Mutating a nanobody against 2-aminomuconate deaminase

An isoleucine on a strand of 2-aminomuconate deaminase sits at the heart of the site studied here, with side chains from the starting nanobody gathered around it. Nearby loops offer a tyrosine, a lysine and several polar groups. All structures and binding effects described below come from computation, and none has been measured in the laboratory.

Target sequence: MSVNGQAVILNDRAQALAAYPHARIAGGLIFVSGVSSRNPDNSYEGVTILPDGQFQTDIRAQTRAVLNNIDAILRKAGASLKHVVDLTVFLVDMKDYAAFNEVYNTFFDAETGPSRTTVAVAQLPAKPIVIEIKATALAP

Starting nanobody: QVQLVETGGGLVQPGGSLRLSCTASGFIFDVFPMTWYRQAPGKQRELVAVIDSDFGGTNYTDSVRGRFTISRDNTKNMVYLQMNSLKPEDTAVYYCNVGAVDSWGQGTQVTVSS

Predicted structure:
Amino acid sequence: MSVNGQAVILNDRAQALAAYPHARIAGGLIFVSGVSSRNPDNSYEGVTILPDGQFQTDIRAQTRAVLNNIDAILRKAGASLKHVVDLTVFLVDMKDYAAFNEVYNTFFDAETGPSRTTVAVAQLPAKPIVIEIKATALAP
Amino acid sequence: QVQLVETGGGLVQPGGSLRLSCTASGFIFDVFPMTWYRQAPGKQRELVAVIDSDFGGTNYTDSVRGRFTISRDNTKNMVYLQMNSLKPEDTAVYYCNVGAVDSWGQGTQVTVSS
């Protein structure tokens, strides 16, 4: 255990491309690193390369993948999505807000769901990703 | 159509070096991470190295860390794998790929034997 708590590292999820763990446990909380739809084979859920070489994105597929990935990381730490107390949602286009919420609302409800901020950003770390979520959860 | 062409394989003595090249076309190369995989006879294809589209982020499977270096040239739509200190266990067909696209090249054979 380092001075800043305990790292959570999964071998069956997308590996970090820089020096960070999937999550950090400290102070009774789990700080999940920002999560995209990236798969262990480095493809992205919700991204299709078209025959003409352009790519198409699917906000609903990416949202579902992101929330499932967060849940998997939390379960490695003995928690789940029900332990999430706060989410920051980064979209690249606010036109996706309604479609994002449609999927989001299948995972949470207002009484037990986390607090949330949603903002648009100019760019995420890879062009094909259209959503990233930063989550904080209670440690069990 | 996504097309990936691997070159640079060959027969090499243990401790030797090879540089693999991959030419990519049919997609917007510089926005996707690129990956080298390898497949030894009778084994599943395994991830070897990955490089991010921007800012040089890389990662490697443990058995090659410190010996192999992945790099890319976005002006030429190429990705490379510099393989140093080669071992017999590195013998495989090497493939590059743009993630879960079900379009693979023929690969390039690397054989490390005394």

Residues are numbered sequentially along each chain, not by an antibody scheme. The isoleucine is target I49, met by binder V2, F27, F32, V98 and V101. The binder's CDR1 also covers target F55, while CDR2 lies against target L17 and N42. Each trial mutates the running best, initially the starting nanobody, and is compared with it.

Trial 1. The binder mutations are I28->K in CDR1 and D54->R in CDR2. I28 rests on target Q54 and F55 and shares a backbone hydrogen bond with target G53, while D54 only grazes target Q123. The pair is predicted to destabilize the complex greatly and is dropped. No reliable pose emerges. Reversing a charge near target K127 may be unfavorable, but the two effects cannot be separated.

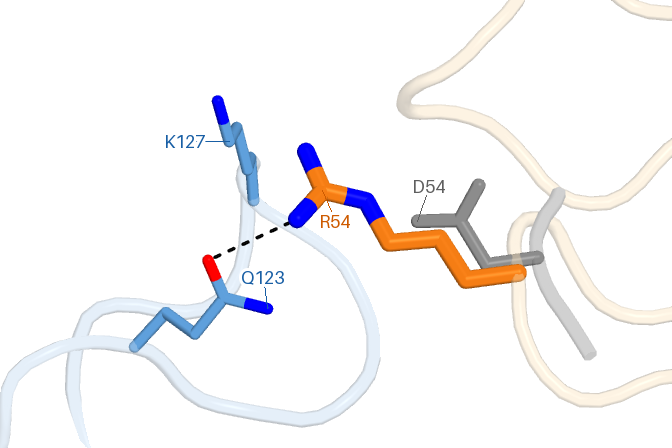
Binder D54->R near target Q123 and K127, with the old side chain gray, the new one orange and target residues blue. Dashes in these pictures mark polar contacts in a single prediction; a bond that most other predictions lack is treated as absent in the text.

Trial 2. G99->H gives a side chain to a CDR3 glycine that skims target D41 and S43. This mutation is predicted to stabilize the complex and enters the running best. H99 packs against target S43, Y44, V47 and I49 and hydrogen-bonds to the backbone of Y44 and V47. An imidazole ring can fill space while pairing with polar groups, which probably outweighs the loss of the binder's Y37 bond to target D41 and its V98 and V101 packing on I49.

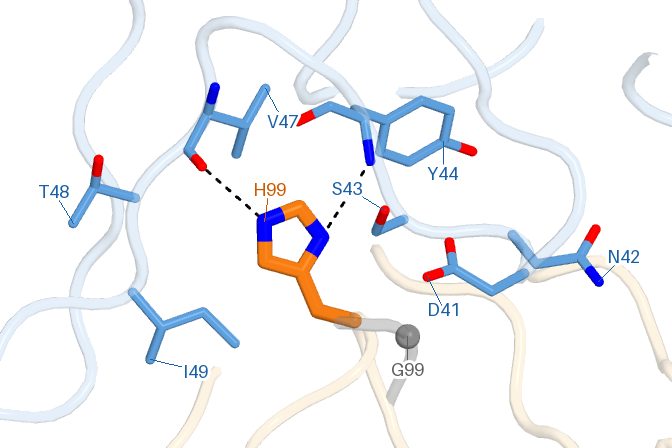
Binder G99->H beside target S43, Y44, V47 and I49.

Trial 3. D52->Y and T58->I both alter CDR2, where D52 lies against target L17 and T58 brushes it. Strong destabilization of the complex is predicted, so neither is kept. Y52 touches target L17 and A126, and I58 remains peripheral, but binder F32, T35 and V50 lose their packing on target Y44, N42 and L17, respectively. The bulky tyrosine may nudge its neighbors out of place.

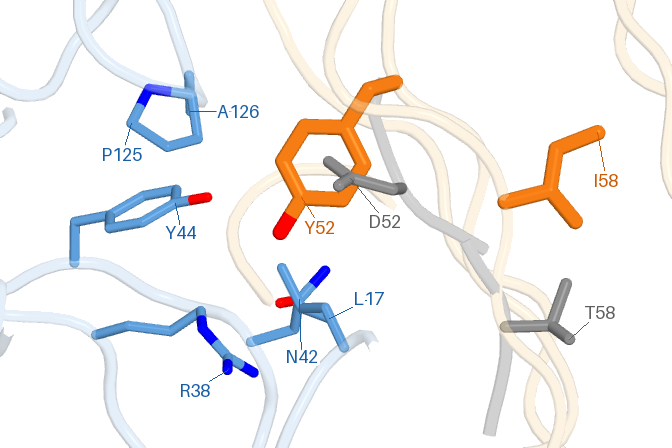
Binder D52->Y and T58->I with target L17, N42, Y44 and A126.

Trial 4. T35->V in CDR1 accompanies V50->L in CDR2. Both original residues contact target N42, and V50 also meets L17. Together the mutations are predicted to destabilize the complex severely, and they are discarded. The variant has no dependable pose. Losing a hydroxyl beside a polar loop, or crowding that loop with leucine, could be responsible.

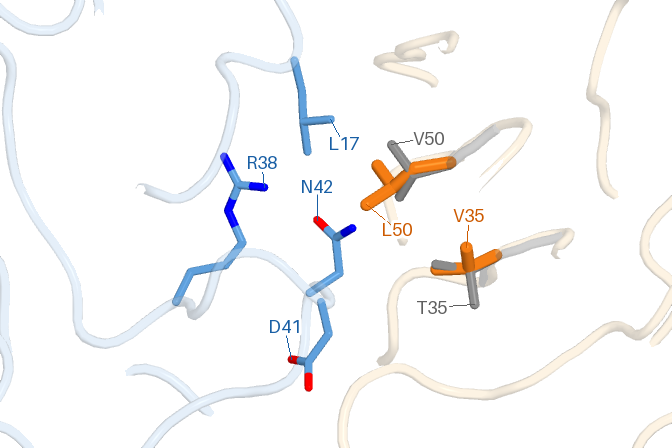
Binder T35->V and V50->L, laid onto the earlier design's pose, near target L17, D41 and N42.

Trial 5. H99->G removes the histidine lodged between target S43 and I49, and V101->A trims a CDR3 residue that hardly reaches I49. The combination is predicted to destabilize the complex, and the running best stands. G99 keeps only a faint contact with S43. Although binder V98 returns to I49, the histidine's packing and hydrogen bonds are gone, the likely cause given trial 2.

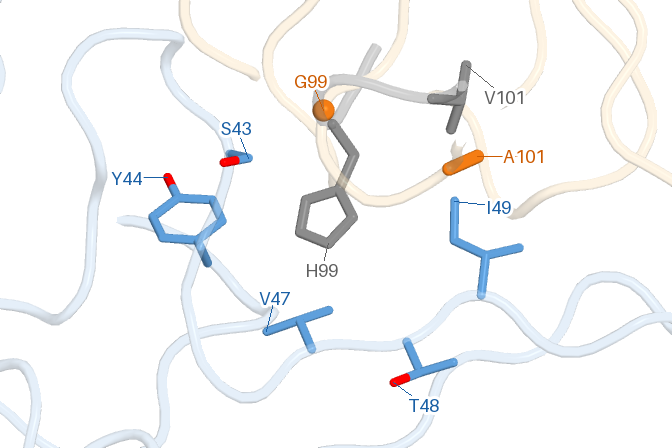
Binder H99->G and V101->A with target S43, Y44, V47 and I49.

Trial 6. G26->L in CDR1 and T58->F in CDR2 enlarge residues that lightly touch target G53 and L17, respectively. The complex is predicted to be destabilized, and both are set aside. F58 gains a backbone hydrogen bond with L17, and binder D30 forms a salt bridge with target K127, but L26 finds no lasting partner. Binder F27 leaves target I49 and binder I28 loses its bond to G53, suggesting that CDR1 shifts without its flexible glycine.

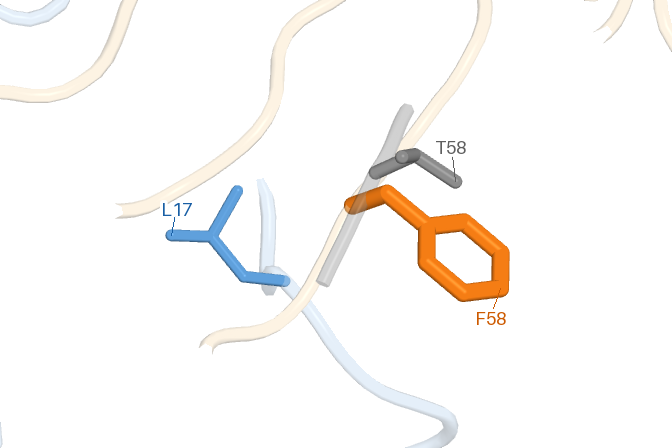
Binder T58->F next to target L17.

Trial 7. F27->H changes a CDR1 ring that leans on target I49. This one mutation is predicted to destabilize the complex sharply and is not retained. No trustworthy pose is found. The smaller, more polar ring is probably a poor partner for isoleucine, and it may also give CDR1 less support.

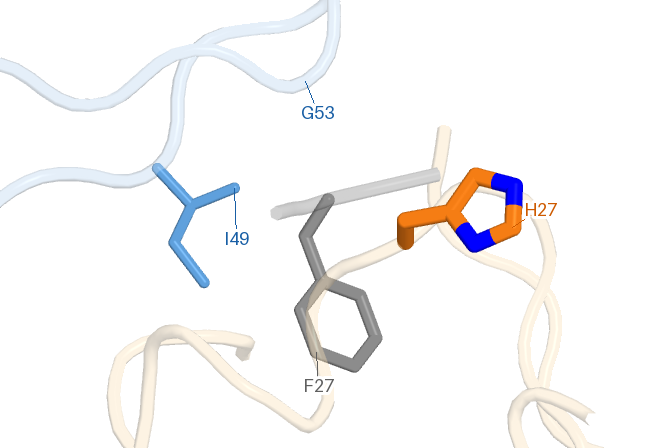
Binder F27->H, laid onto the earlier design's pose, with target I49 and G53.

Trial 8. I28->L and T35->N are both in CDR1, where I28 contacts target G53, Q54 and F55, and T35 packs against target N42. The pair is predicted to stabilize the complex, giving a new running best. L28 keeps the G53 bond and the F55 packing, though not the Q54 contact. N35 hydrogen-bonds to N42 and to the backbone of target D41. An amide plausibly suits this polar loop, but either mutation could supply the gain.

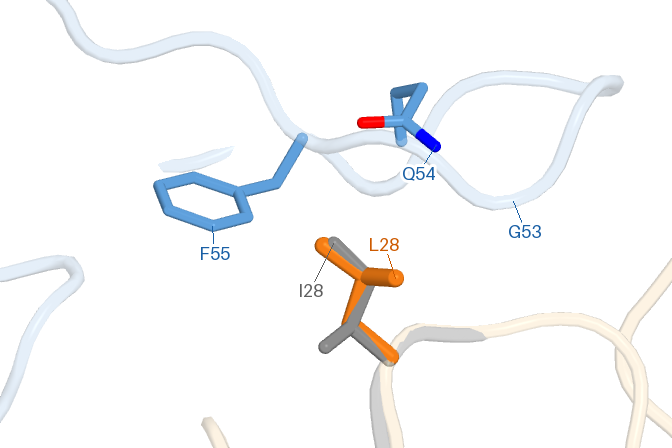
Binder I28->L against target G53, Q54 and F55.

Trial 9. L28->S shortens the binder side chain that covers target F55. The prediction is that this destabilizes the complex, so leucine stays. S28 preserves the backbone bond to target G53 but no longer packs on F55, and binder F27 loses hold of target I49. The position seems to need enough hydrocarbon to reach the aromatic ring.

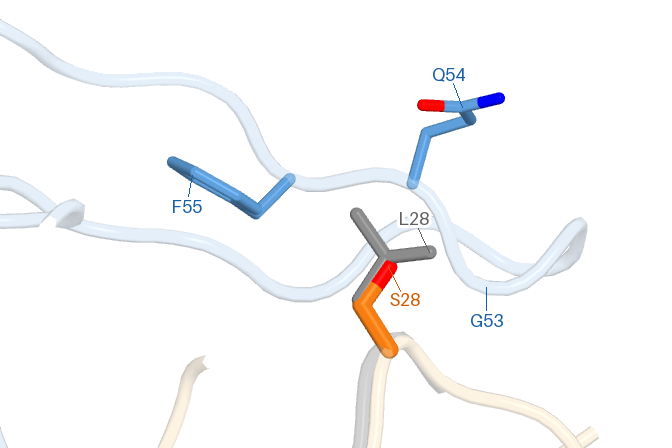
Binder L28->S with target G53, Q54 and F55.

Trial 10. G26->N and F32->W again alter CDR1. G26 grazes target I49 and G53, whereas F32 nestles among target Y44, V47, I49, F55 and P128. A large destabilization of the complex is predicted, and the running best is unchanged. The variant cannot be placed with confidence. Tryptophan may overfill the hydrophobic pocket, although replacing the glycine could also distort the loop.

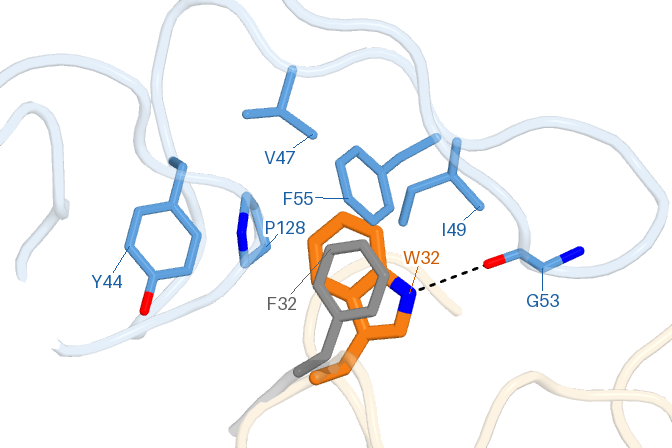
Binder F32->W among target Y44, V47, I49, F55 and P128.

Trial 11. L28->T replaces the leucine on target F55, and D52->N neutralizes the CDR2 residue on target L17. These mutations are predicted to destabilize the complex and go no further. N52 still meets L17, while T28 retains only the backbone bond to target G53. The resemblance to trial 9 points to lost F55 packing, though the charge change may contribute.

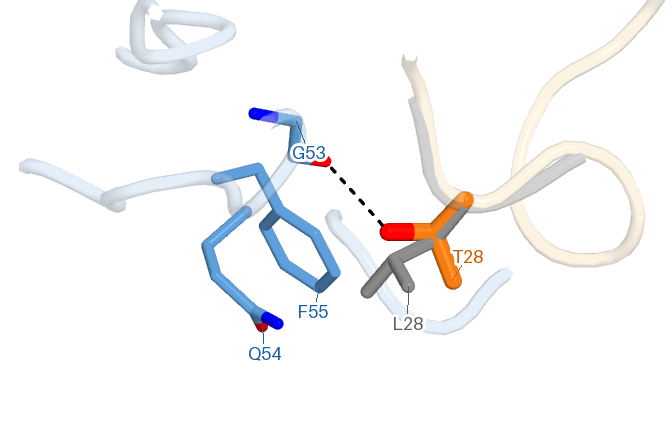
Binder L28->T beside target G53, Q54 and F55.

Trial 12. N35->S shrinks the binder residue that hydrogen-bonds to target D41 and N42. By itself it is predicted to destabilize the complex greatly, and asparagine remains. S35 scarcely reaches N42, and binder F32 slips off target Y44. Binder Y37 bonds to the D41 backbone, evidently without compensating. Serine is polar but appears too short to bond or pack here.

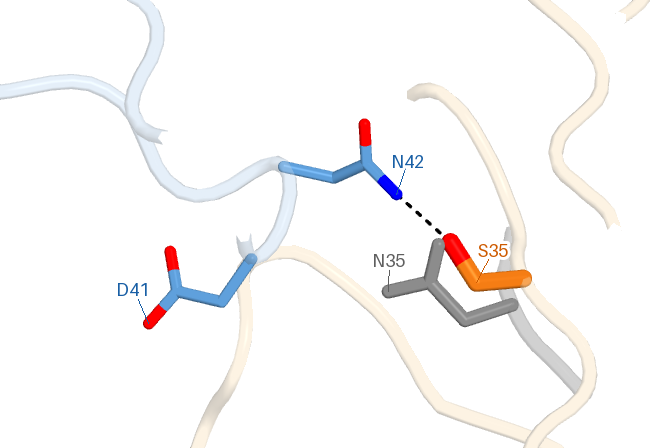
Binder N35->S near target D41 and N42.

Trial 13. N35->T restores the starting residue opposite target D41 and N42, and H99->A cuts back the ring bonded to target Y44 and V47. The result is a predicted destabilization of the complex, and neither is carried forward. T35 packs on N42, unlike serine, but forms no hydrogen bond, and A99 packs only on target S43. Lost hydrogen bonds at both positions, along with the ring's packing, are the likely explanation.

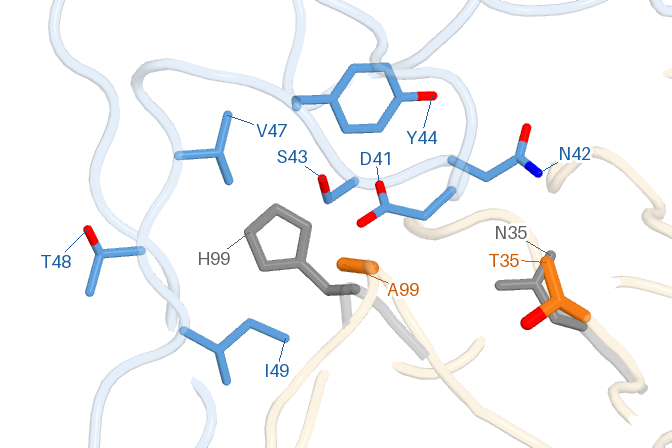
Binder N35->T and H99->A with target D41, N42, S43, Y44 and V47.

Trial 14. L28->R and P33->L replace CDR1 residues that pack on target F55 and Y44, respectively. They are predicted to stabilize the complex, and the variant becomes the running best. R28 keeps the target G53 bond, packs on target Q54 and F55, and hydrogen-bonds to Q54. Its long stem can act like leucine while its tip finds a polar partner. L33 spans target N42 and Y44, and binder D54 gains a salt bridge with target K127, though the N35 bond to target D41 and the F32 contact with Y44 lapse. Neither mutation can be credited alone. Positive charge at position 28 is evidently tolerated, which casts suspicion on D54->R in trial 1.

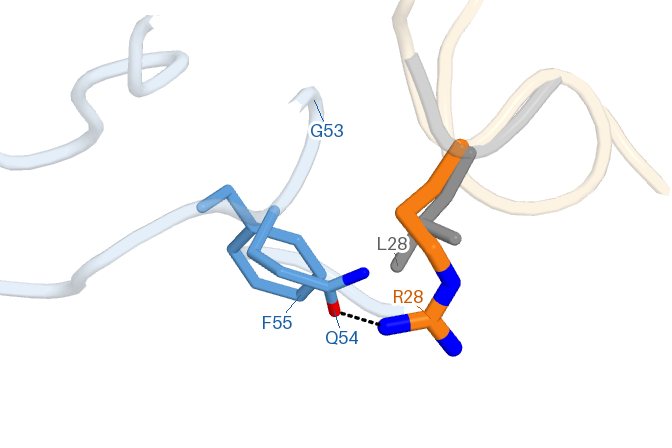
Binder L28->R along target G53, Q54 and F55.

Trial 15. L33->V shortens the CDR1 side chain on target N42 and Y44, and N59->S shortens a CDR2 residue hydrogen-bonded to the backbone of target A16. This pair is predicted to destabilize the complex and is left out. V33 keeps both partners, but S59 only brushes target Q15, A16 and L17. Binder V50 and T58 gain contacts with L17, yet these apparently fail to offset the missing A16 bond or a looser fit from valine.

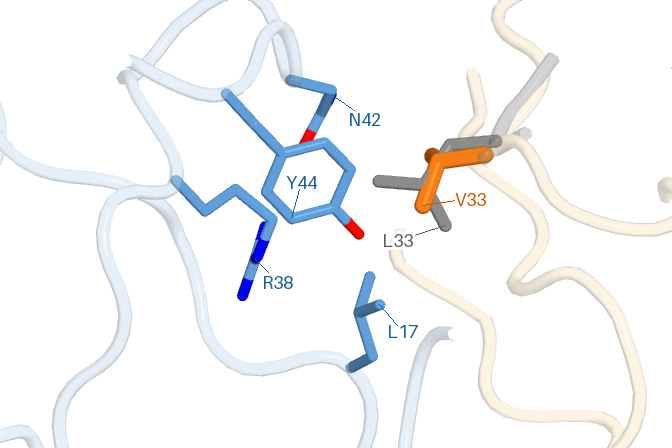
Binder L33->V with target N42 and Y44.

The best design overall comes from trial 14. It carries I28->R, P33->L, T35->N and G99->H, has a confidently modelled interface, and is predicted to form a much more stable complex than the starting nanobody.

Final nanobody: QVQLVETGGGLVQPGGSLRLSCTASGFRFDVFLMNWYRQAPGKQRELVAVIDSDFGGTNYTDSVRGRFTISRDNTKNMVYLQMNSLKPEDTAVYYCNVHAVDSWGQGTQVTVSS

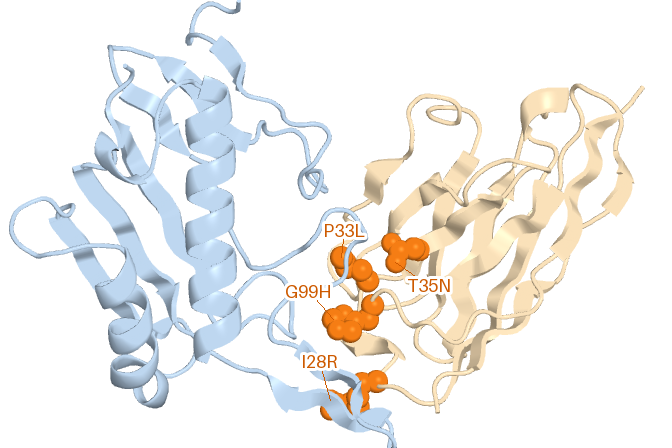
The final complex, with the target pale blue, the binder pale orange and side chains that differ from the start as orange spheres.

Against this target, the predictions favor hydrophobic packing on the strands and well-placed hydrogen bonds around it. Binder positions 27 and 32 suit phenylalanine, covering target I49 and the pocket it forms with V47, F55 and P128. Binder position 28 needs a side chain that reaches target F55, such as leucine or arginine. Binder H99 fills the space beside target Y44 and V47 and bonds to their backbone, while binder N35 supplies an amide for target N42. The support for binder L33 on target Y44, N59 by target A16 and D54 opposite target K127 is less direct, since each changes only in a pair.

The predictions argue against short side chains at binder positions 28, 35 and 99, and against histidine at 27. More tentatively, they discourage replacing binder G26, adding bulk at 32, 50 or 52, and placing a positive charge at 54.